Nanobody substitutions against a Microbacterium SprT-like protein

The target is a SprT-like family protein from Microbacterium, possibly a single domain of it: MSDADYDFPRDEVVWEAGFAKERQYAIEHGVDVYVFESIDALHRATGITTISAQSRAFPQPTANGVGAIILLAQPVTLSAIVHEVTHVGLFWARRTARRKQRAYGWLADHPEQIAELIGNLSAVIWHSLPEEIARE

The starting nanobody, numbered sequentially like the target: QVQLQESGGGLVQPGGSLRLSCTASESISSFAYMGWYRQISGKERELVARIYSRTGYQDYSDSVKGRFTITRDNTKNTVYLQMNSLKRGDTAVYYCNALKKGLRGPLDIWGQGTQVTVSS

Backbone model:
């Protein structure tokens, strides 16, 4: 049993990486990314047969500073990455707004920070993928 | 176990140039990216430039765009930072950084740092 078990088996994970917090990129917390060998493998690991990817943003970062995980399946496209990163970014934005007691107005006032997060985190993930996983 | 060795730092006048080198103890193809961070006295480390192994994409901080260029030489396991038009605000310790592929958690590898001082 692993301390980094995010409640899914890793038997069919073919690639993974941890991306650290990068304040310059508006990346507030670390993000761990897992790529499964196929959509069927992702379904077996999660028990959810209606998804082609998944993101799980945590209410609080883990002890290692991880604030979200992203589960992808081969072939990995940039579109899938941007989709999942957008979920993470919107969750973190709503979380921050509630902590500051400014839920709706905060999102309207900070669109550039959200846009920077989505673009920069997606780019870091996309460019870090090995050739055999990335579908251009 | 992986070591990153920086060189090329020093003292230079404003407007001058320096070239930093970072040599890895193993093939740089084992990294997802390599790059340079700097720490200005009294501040947190900040990204300067990064180059990705698969795509060759080059990412620069806004403060150095157009002045600094990151390049790599896979045969020498070395990444370079060409720094032109240096300003006093570029004075910092520059650290080489790499991310290893396919590992759990943060896998940043850091060099010891090299001092760059821009002063008249």
């Amino acid at each position: 049993m692993s301390d980094a078990d995010y409640d899914f088996p890793r038997d069919e994970v073919v690639w993974e990486a941890g991306f650290a917090k990068e304040r310059q990129y508006a990346i507030e917390h670390g993000v761990d990314v897992y790529v499964f060998e196929s959509i069927d493998a992702l379904h077996r690991a999660t028990g959810i047969t209606t998804i082609s990817a998944q993101s799980r943003a945590f209410p609080q970062p883990t002890a290692n500073g991880v604030g979200a995980i992203i589960l992808l399946a081969q072939p990995v496209t940039l579109s899938a990455i941007v989709h999942e990163v957008t979920h993470v970014g919107l969750f973190w934005a709503r979380r921050t707004a509630r902590r500051k007691q400014r839920a709706y107005g905060w999102l309207a006032d900070h669109p550039e920070q959200i846009a920077e997060l989505i673009g920069n985190l997606s780019a870091v993930i996309w460019h870090s993928l090995p050739e055999e996983i990335a579908r251009e | 176990q992986v070591q990153l060795q920086e060189s090329g730092g020093g003292l230079v006048q404003p407007g001058g140039s320096l070239r930093l080198s970072c040599t890895a103890s193993e093939s740089i193809s084992s990294f997802a990216y390599m790059g340079w961070y700097r720490q200005i006295s009294g501040k947190e480390r900040e990204l300067v430039a990064r180059i990705y192994s698969r795509t060759g994409y080059q990412d620069y901080s806004d403060s150095v765009k157009g002045r600094f260029t990151i390049t790599r030489d896979n045969t020498k396991n070395t990444v370079y930072l060409q720094m032109n038009s240096l300003k006093r605000g570029d004075t910092a310790v520059y650290y080489c950084n790499a991310l290893k592929k396919g590992l759990r958690g943060p896998l940043d590898i850091w060099g010891q740092g090299t001092q760059v001082t821009v002063s008249s």

All structures here are modeled, and the effects on binding are predictions that no experiment has checked.

The first mutant, Y52R/T55G/R104M, is far less likely to bind than the starting nanobody, by the model. In the starting design, Y52 and T55 of CDR2 both rest against the target's H127, with T55 also hydrogen bonding to it, and R104 of CDR3 forms a salt bridge with the target's E16. The mutant gives up an aromatic ring, a hydroxyl and that charge pair at once, and has no reliable binding pose. The start remains the current lead.

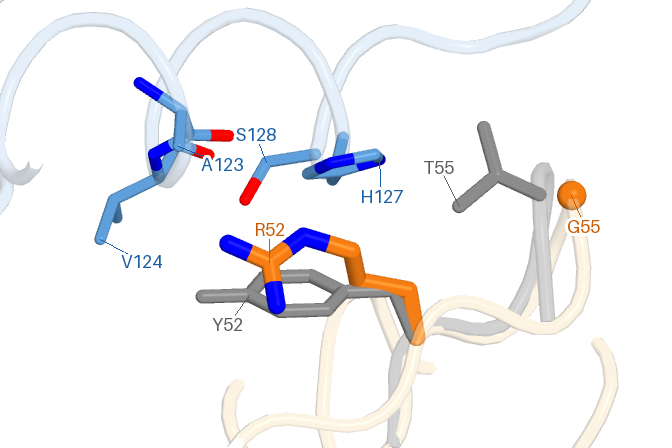
Y52R/T55G overlaid on the earlier pose near target V124, H127 and S128, with old side chains in gray, new ones in orange and target residues in blue. Dashes in these pictures mark polar contacts in a single prediction; some don't hold up in repeat predictions, and the text doesn't count them.

R54N/T55I also makes predicted binding much less likely. R54 in CDR2 hydrogen bonds to the backbone of target W126 and L129, lies along P130, E131 and A134, and pairs with E136. Asparagine lacks its reach and charge, while isoleucine cannot offer T55's hydrogen bond. Either change could explain why the model fails to place this mutant confidently.

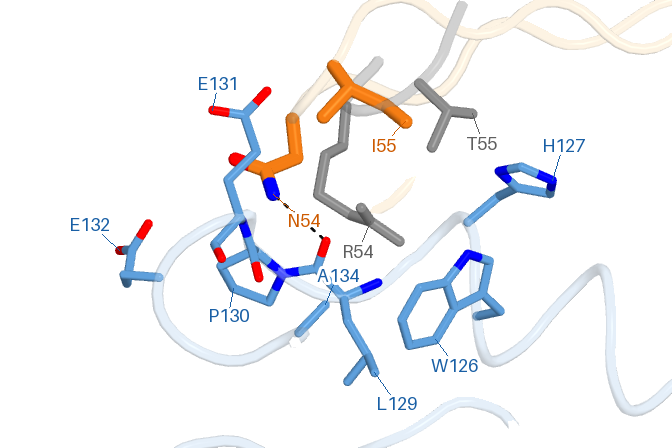
R54N/T55I beside target W126, H127, L129 and E131.

With Y33T alone, the modeled chance of binding falls sharply. This CDR1 tyrosine only grazes the target's S128, so its contacts do not explain why the pose becomes uncertain. The ring may help support the nanobody's own loops.

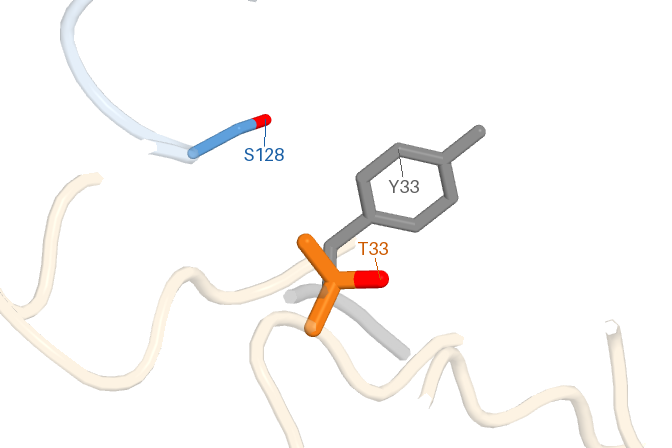
Y33T next to target S128.

L99V/L103F, a pair of CDR3 substitutions, is far less likely to bind in the model. L99 sits against the target's F19, and L103 makes a backbone hydrogen bond with E16. Valine may fall short of F19, or the bulkier phenylalanine may disturb the loop, but no dependable pose emerges to distinguish these possibilities.

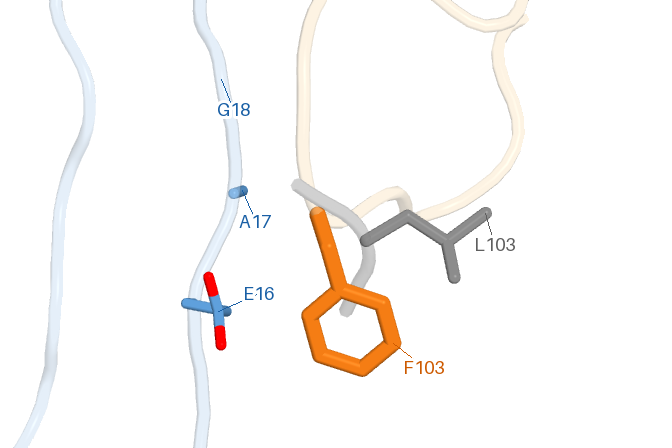
L103F alongside target E16, A17 and G18.

For R54S/G102D, binding is again predicted to be much less likely, with no clear pose. Serine is too short to cover R54's contacts. G102 in CDR3 lies lightly against target W15 and E16, so an aspartate there could also bring two negative charges together.

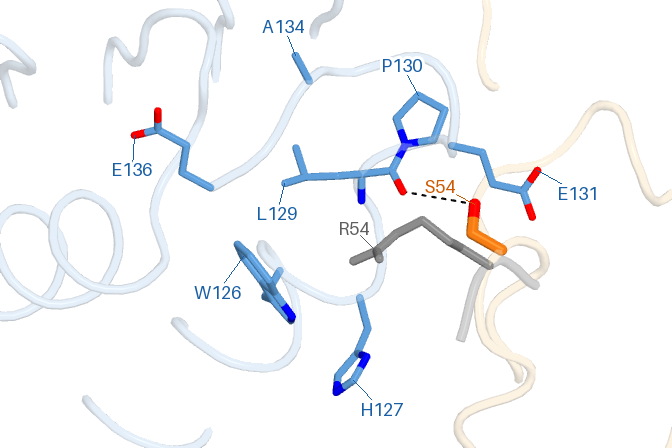
R54S with target W126, L129, E131 and E136.

Y52W leaves the nanobody far less likely to bind, according to the model. Tryptophan is aromatic like the tyrosine that leans on target H127, yet the complex is no longer well defined. The larger ring system probably fits this spot poorly.

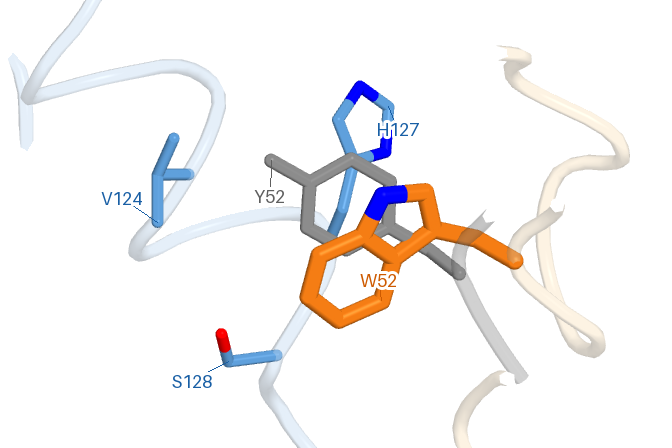
Y52W near target V124, H127 and S128.

R54T brings a steep drop in the predicted likelihood of binding, and the pose becomes unreliable. This time position 54 changes alone. A short, neutral side chain apparently cannot replace an arginine that reaches both the target's backbone and E136.

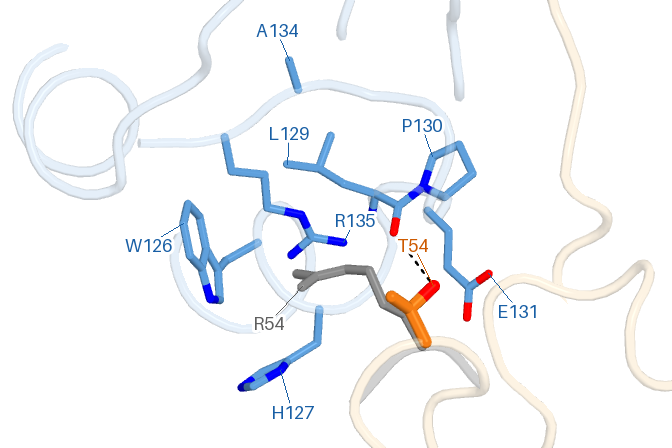
R54T among target W126, L129, E131 and A134.

R50H/R104V/D108E is less likely to bind by the model, although it keeps a pose. In CDR2, position 50 trades its salt bridge with target E22 for a faint contact with Y25. V104 still touches target E16 but cannot pair with its charge, and E108 in CDR3 loses the aspartate's marginal contact with target A20. The lost salt bridges are the likeliest cost, even though valine removes a positive charge from beside the target's R10.

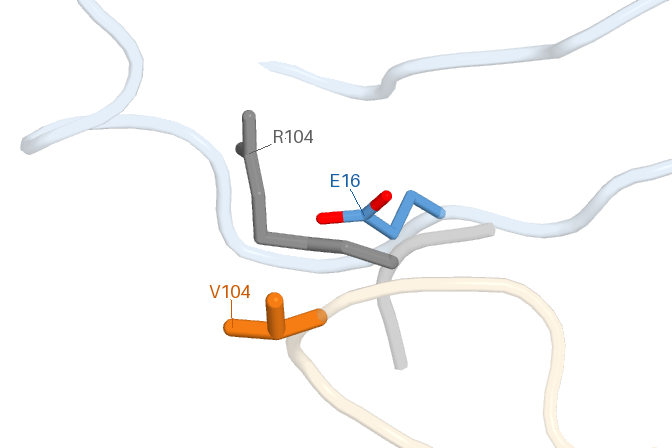
R104V at target E16, with the old nanobody overlaid on the new pose.

R54K is modeled as much less likely to bind, and its position on the target is uncertain. Lysine keeps the positive charge, so charge alone is evidently insufficient. Arginine's flat guanidinium group can donate hydrogen bonds in several directions, which probably suits the backbone carbonyls of target W126 and L129.

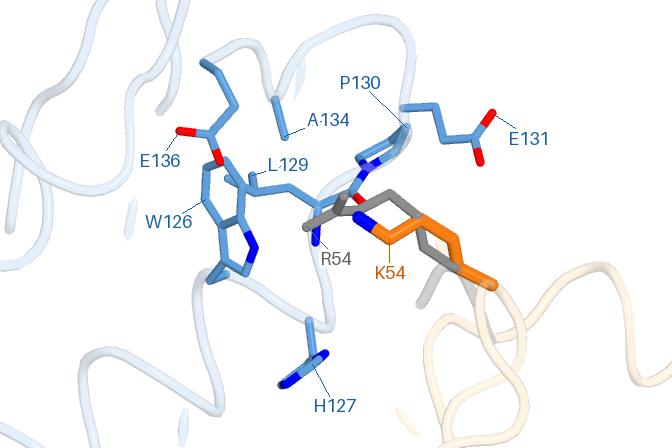
R54K facing target W126, L129 and E136.

Y57F/P106A is more likely to bind, by the model, and replaces the start as the current lead. F57 in CDR2 lies against target H127 just as tyrosine did, so that contact does not need the hydroxyl. In CDR3, P106 had no consistent contact, whereas A106 brushes the target's G18. Replacing proline frees a backbone NH and may let the loop settle better, but the two substitutions are not tested separately.

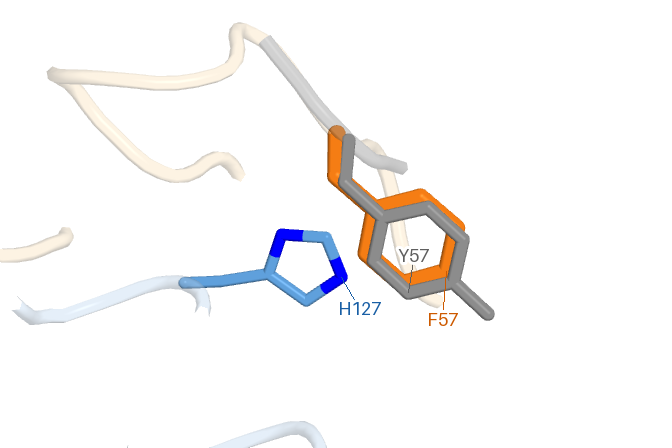
Y57F against target H127.

Y33R/T55D lowers the predicted chance of binding relative to the new lead. R33 makes only light contacts, much like the tyrosine, and D55 keeps the hydrogen bond to target H127. The losses lie elsewhere: the nanobody's Y37 stops packing on E22, L99 comes off F19, and G102 loses a backbone hydrogen bond to E16. A restored salt bridge from R50 to target E22 seems not to compensate.

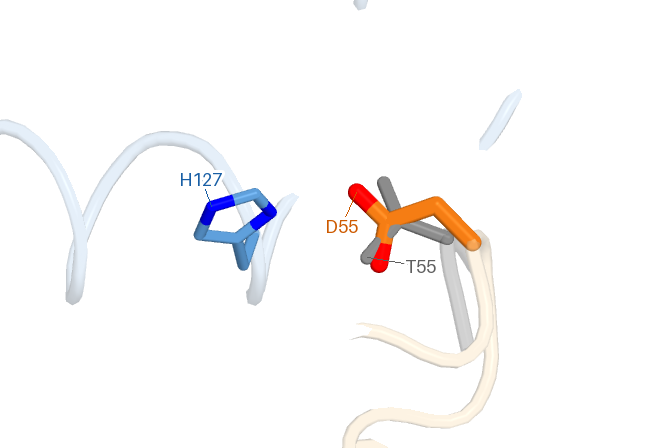
T55D beside target H127.

The CDR3 mutant L99Q/G105R is less likely to bind than the current lead in the model. Q99 exchanges leucine's hydrophobic contact with target F19 for a hydrogen bond to the backbone of G18. R105 hardly engages target E16, no more than glycine did, and the backbone bond between G102 and E16 disappears. The new polar groups appear to bring too little in return.

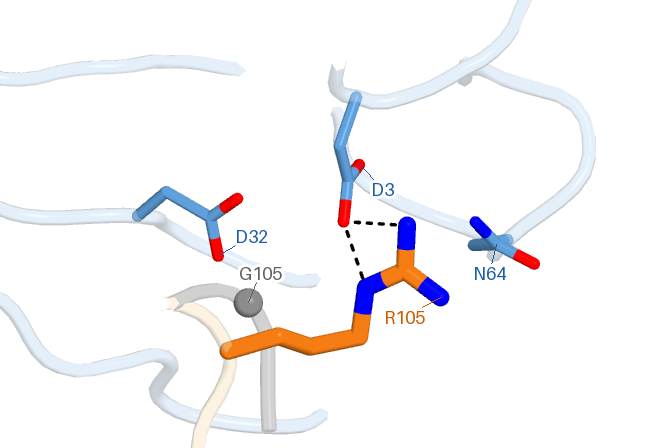
G105R with the target's D3, D32 and N64.

Q58L/K101Y/G105R raises the modeled likelihood of binding and becomes the current lead, keeping Y57F/P106A. L58 in CDR2, like the glutamine before it, has no lasting target contact. In CDR3, K101 only skimmed target W15, but Y101 packs against L129 and P130 and hydrogen bonds to the backbone of S128 and L129. R105 now forms a salt bridge with E16.

The surrounding loop shifts too. R104 and A106 both gain backbone hydrogen bonds to target E16, and R104 moves its packing from R10 to V13, while the L99 packing on F19 and the G102 bond to E16 are lost. This looks like a new fit of CDR3 along the target's strand, for which no single substitution can take credit.

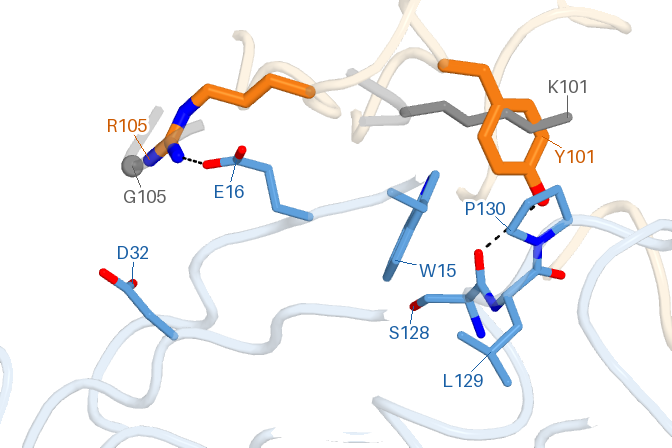
K101Y/G105R near target W15, E16, S128, L129 and P130.

L99Q, now on its own, is predicted to be less likely to bind. Leucine is only lightly touching target F19 and S128 in this lead, and glutamine does similarly little at G18 and S128. However, R104 loses its packing on V13 and its backbone bond to E16, even as R105 picks up a salt bridge with the target's D32. Leucine may matter mainly for holding CDR3 in shape.

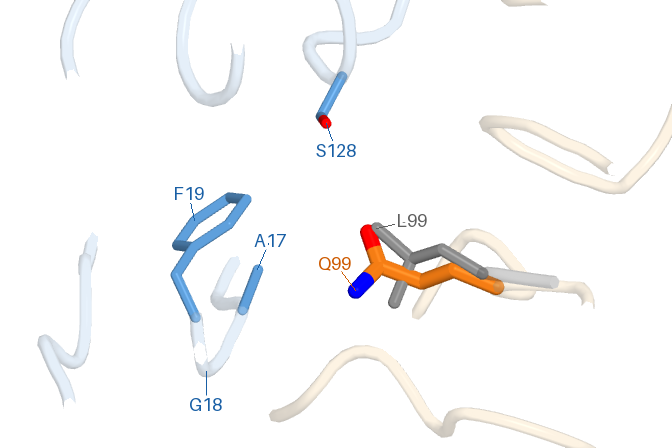
L99Q near target A17, G18, F19 and S128.

Y52F/T55L/R104Y is far less likely to bind by the model, which finds no trustworthy pose. F52 keeps the ring that meets target H127, but L55 cannot keep threonine's hydrogen bond. Y104 displaces an arginine that by now bonds to the backbone of target R10, covers V13 and V14, and pairs with E16. With so much changed, the value of Y52's hydroxyl remains unknown.

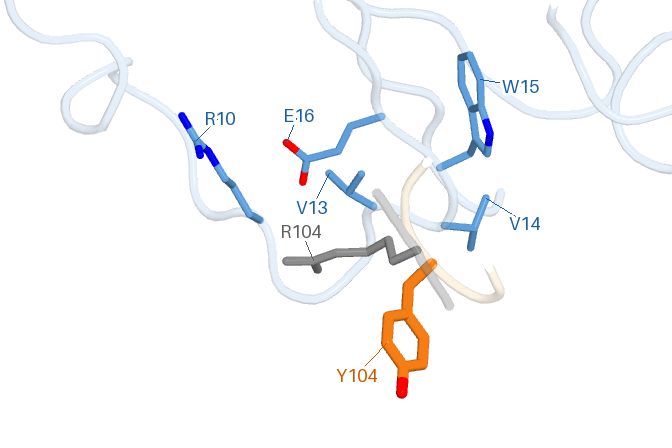
R104Y along target R10, V13, V14 and E16.

Y52E makes binding much less likely in the prediction and leaves the pose unresolved. Glutamate puts a flexible, charged group where a ring lay against target H127. Together with the tryptophan result, this suggests that both size and chemistry matter here.

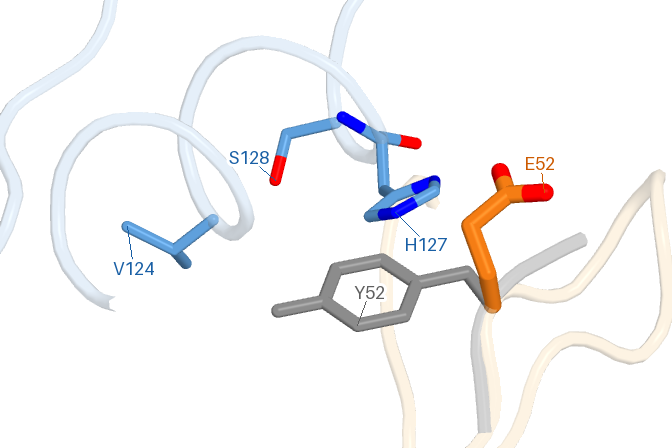
Y52E overlaid on the earlier pose, near target V124, H127 and S128.

A32G, in CDR1, is more likely to bind according to the model and takes over as the current lead. Alanine packed against target S128, while glycine just brushes H127. The gains come from other nanobody residues: Y52 now packs on S128, R54 recovers its salt bridge with E136, and Y101 contacts W15. Removing the methyl group may give the loops room to sit closer.

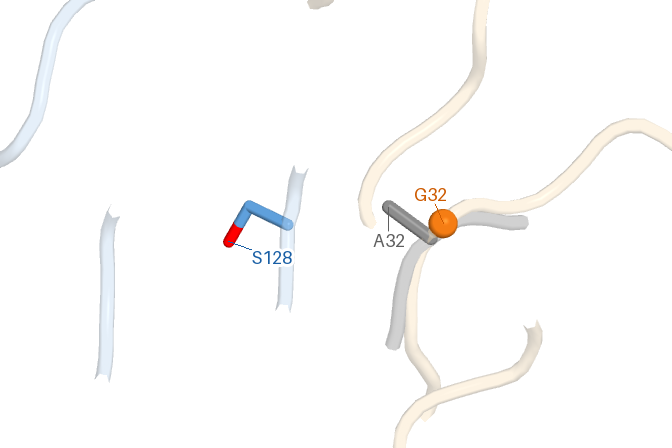
A32G beside target S128.

T55A/D59N is much less likely to bind than that lead, by the model. Both CDR2 positions lose steady contact, giving up T55's hydrogen bond to target H127 and D59's to Y25. Packing of Y37 on E22 and Y52 on S128 also goes, as does R54's bond to the L129 backbone. R50 pairs with target E22 and A106 meets A17, but CDR2 as a whole appears to have loosened.

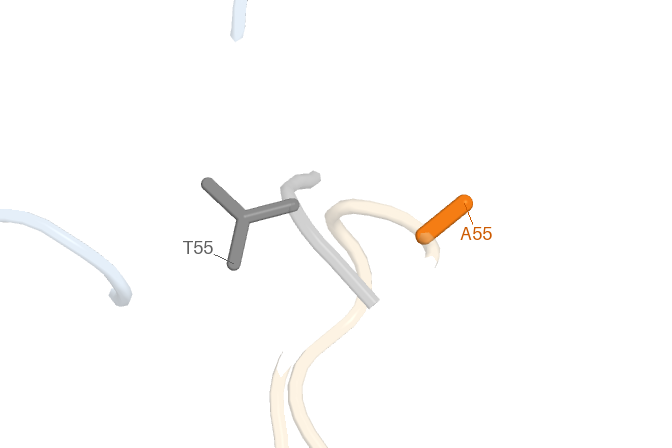
T55A with the old nanobody overlaid on the new pose, and no target residue near enough to show.

The best design overall carries A32G/Y57F/Q58L/K101Y/G105R/P106A. It has a confidently modeled interface and is predicted to be far more likely to bind than the start.

Its sequence is: QVQLQESGGGLVQPGGSLRLSCTASESISSFGYMGWYRQISGKERELVARIYSRTGFLDYSDSVKGRFTITRDNTKNTVYLQMNSLKRGDTAVYYCNALKYGLRRALDIWGQGTQVTVSS

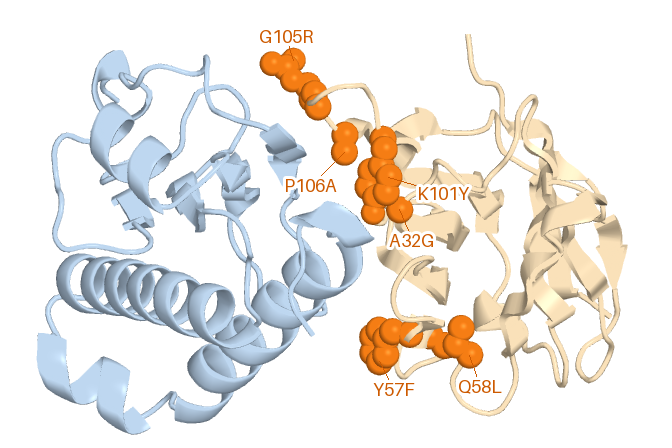
The final complex, with the target in pale blue, the nanobody in pale orange and the substituted side chains as orange spheres.

Against this target, the predictions favor a CDR2 that surrounds H127, with tyrosine at 52, a ring at 57 and a small hydrogen-bonding side chain at 55, helped by glycine at 32 in CDR1. They strongly favor arginine at 54 to reach the target's W126 and L129 backbone and E136. In CDR3, the preferred combination is tyrosine at 101 between target W15 and P130, arginines at 104 and 105 against E16, and a backbone at 104 and 106 free to bond to that residue. The framework and the end of CDR2 complete the interface, with Y37 on target E22, E44 paired with R23, L47 at Q24 and Y25, and D59 bonded to Y25.

The model argues against replacing R54, even with lysine, and against tryptophan or glutamate at 52. Every mutant that removes R104 or the hydrogen-bonding group at 55 also fares worse, though always alongside other changes. Y33 and L99 are best kept as well, since substituting either is predicted to hurt binding despite their light contacts with the target.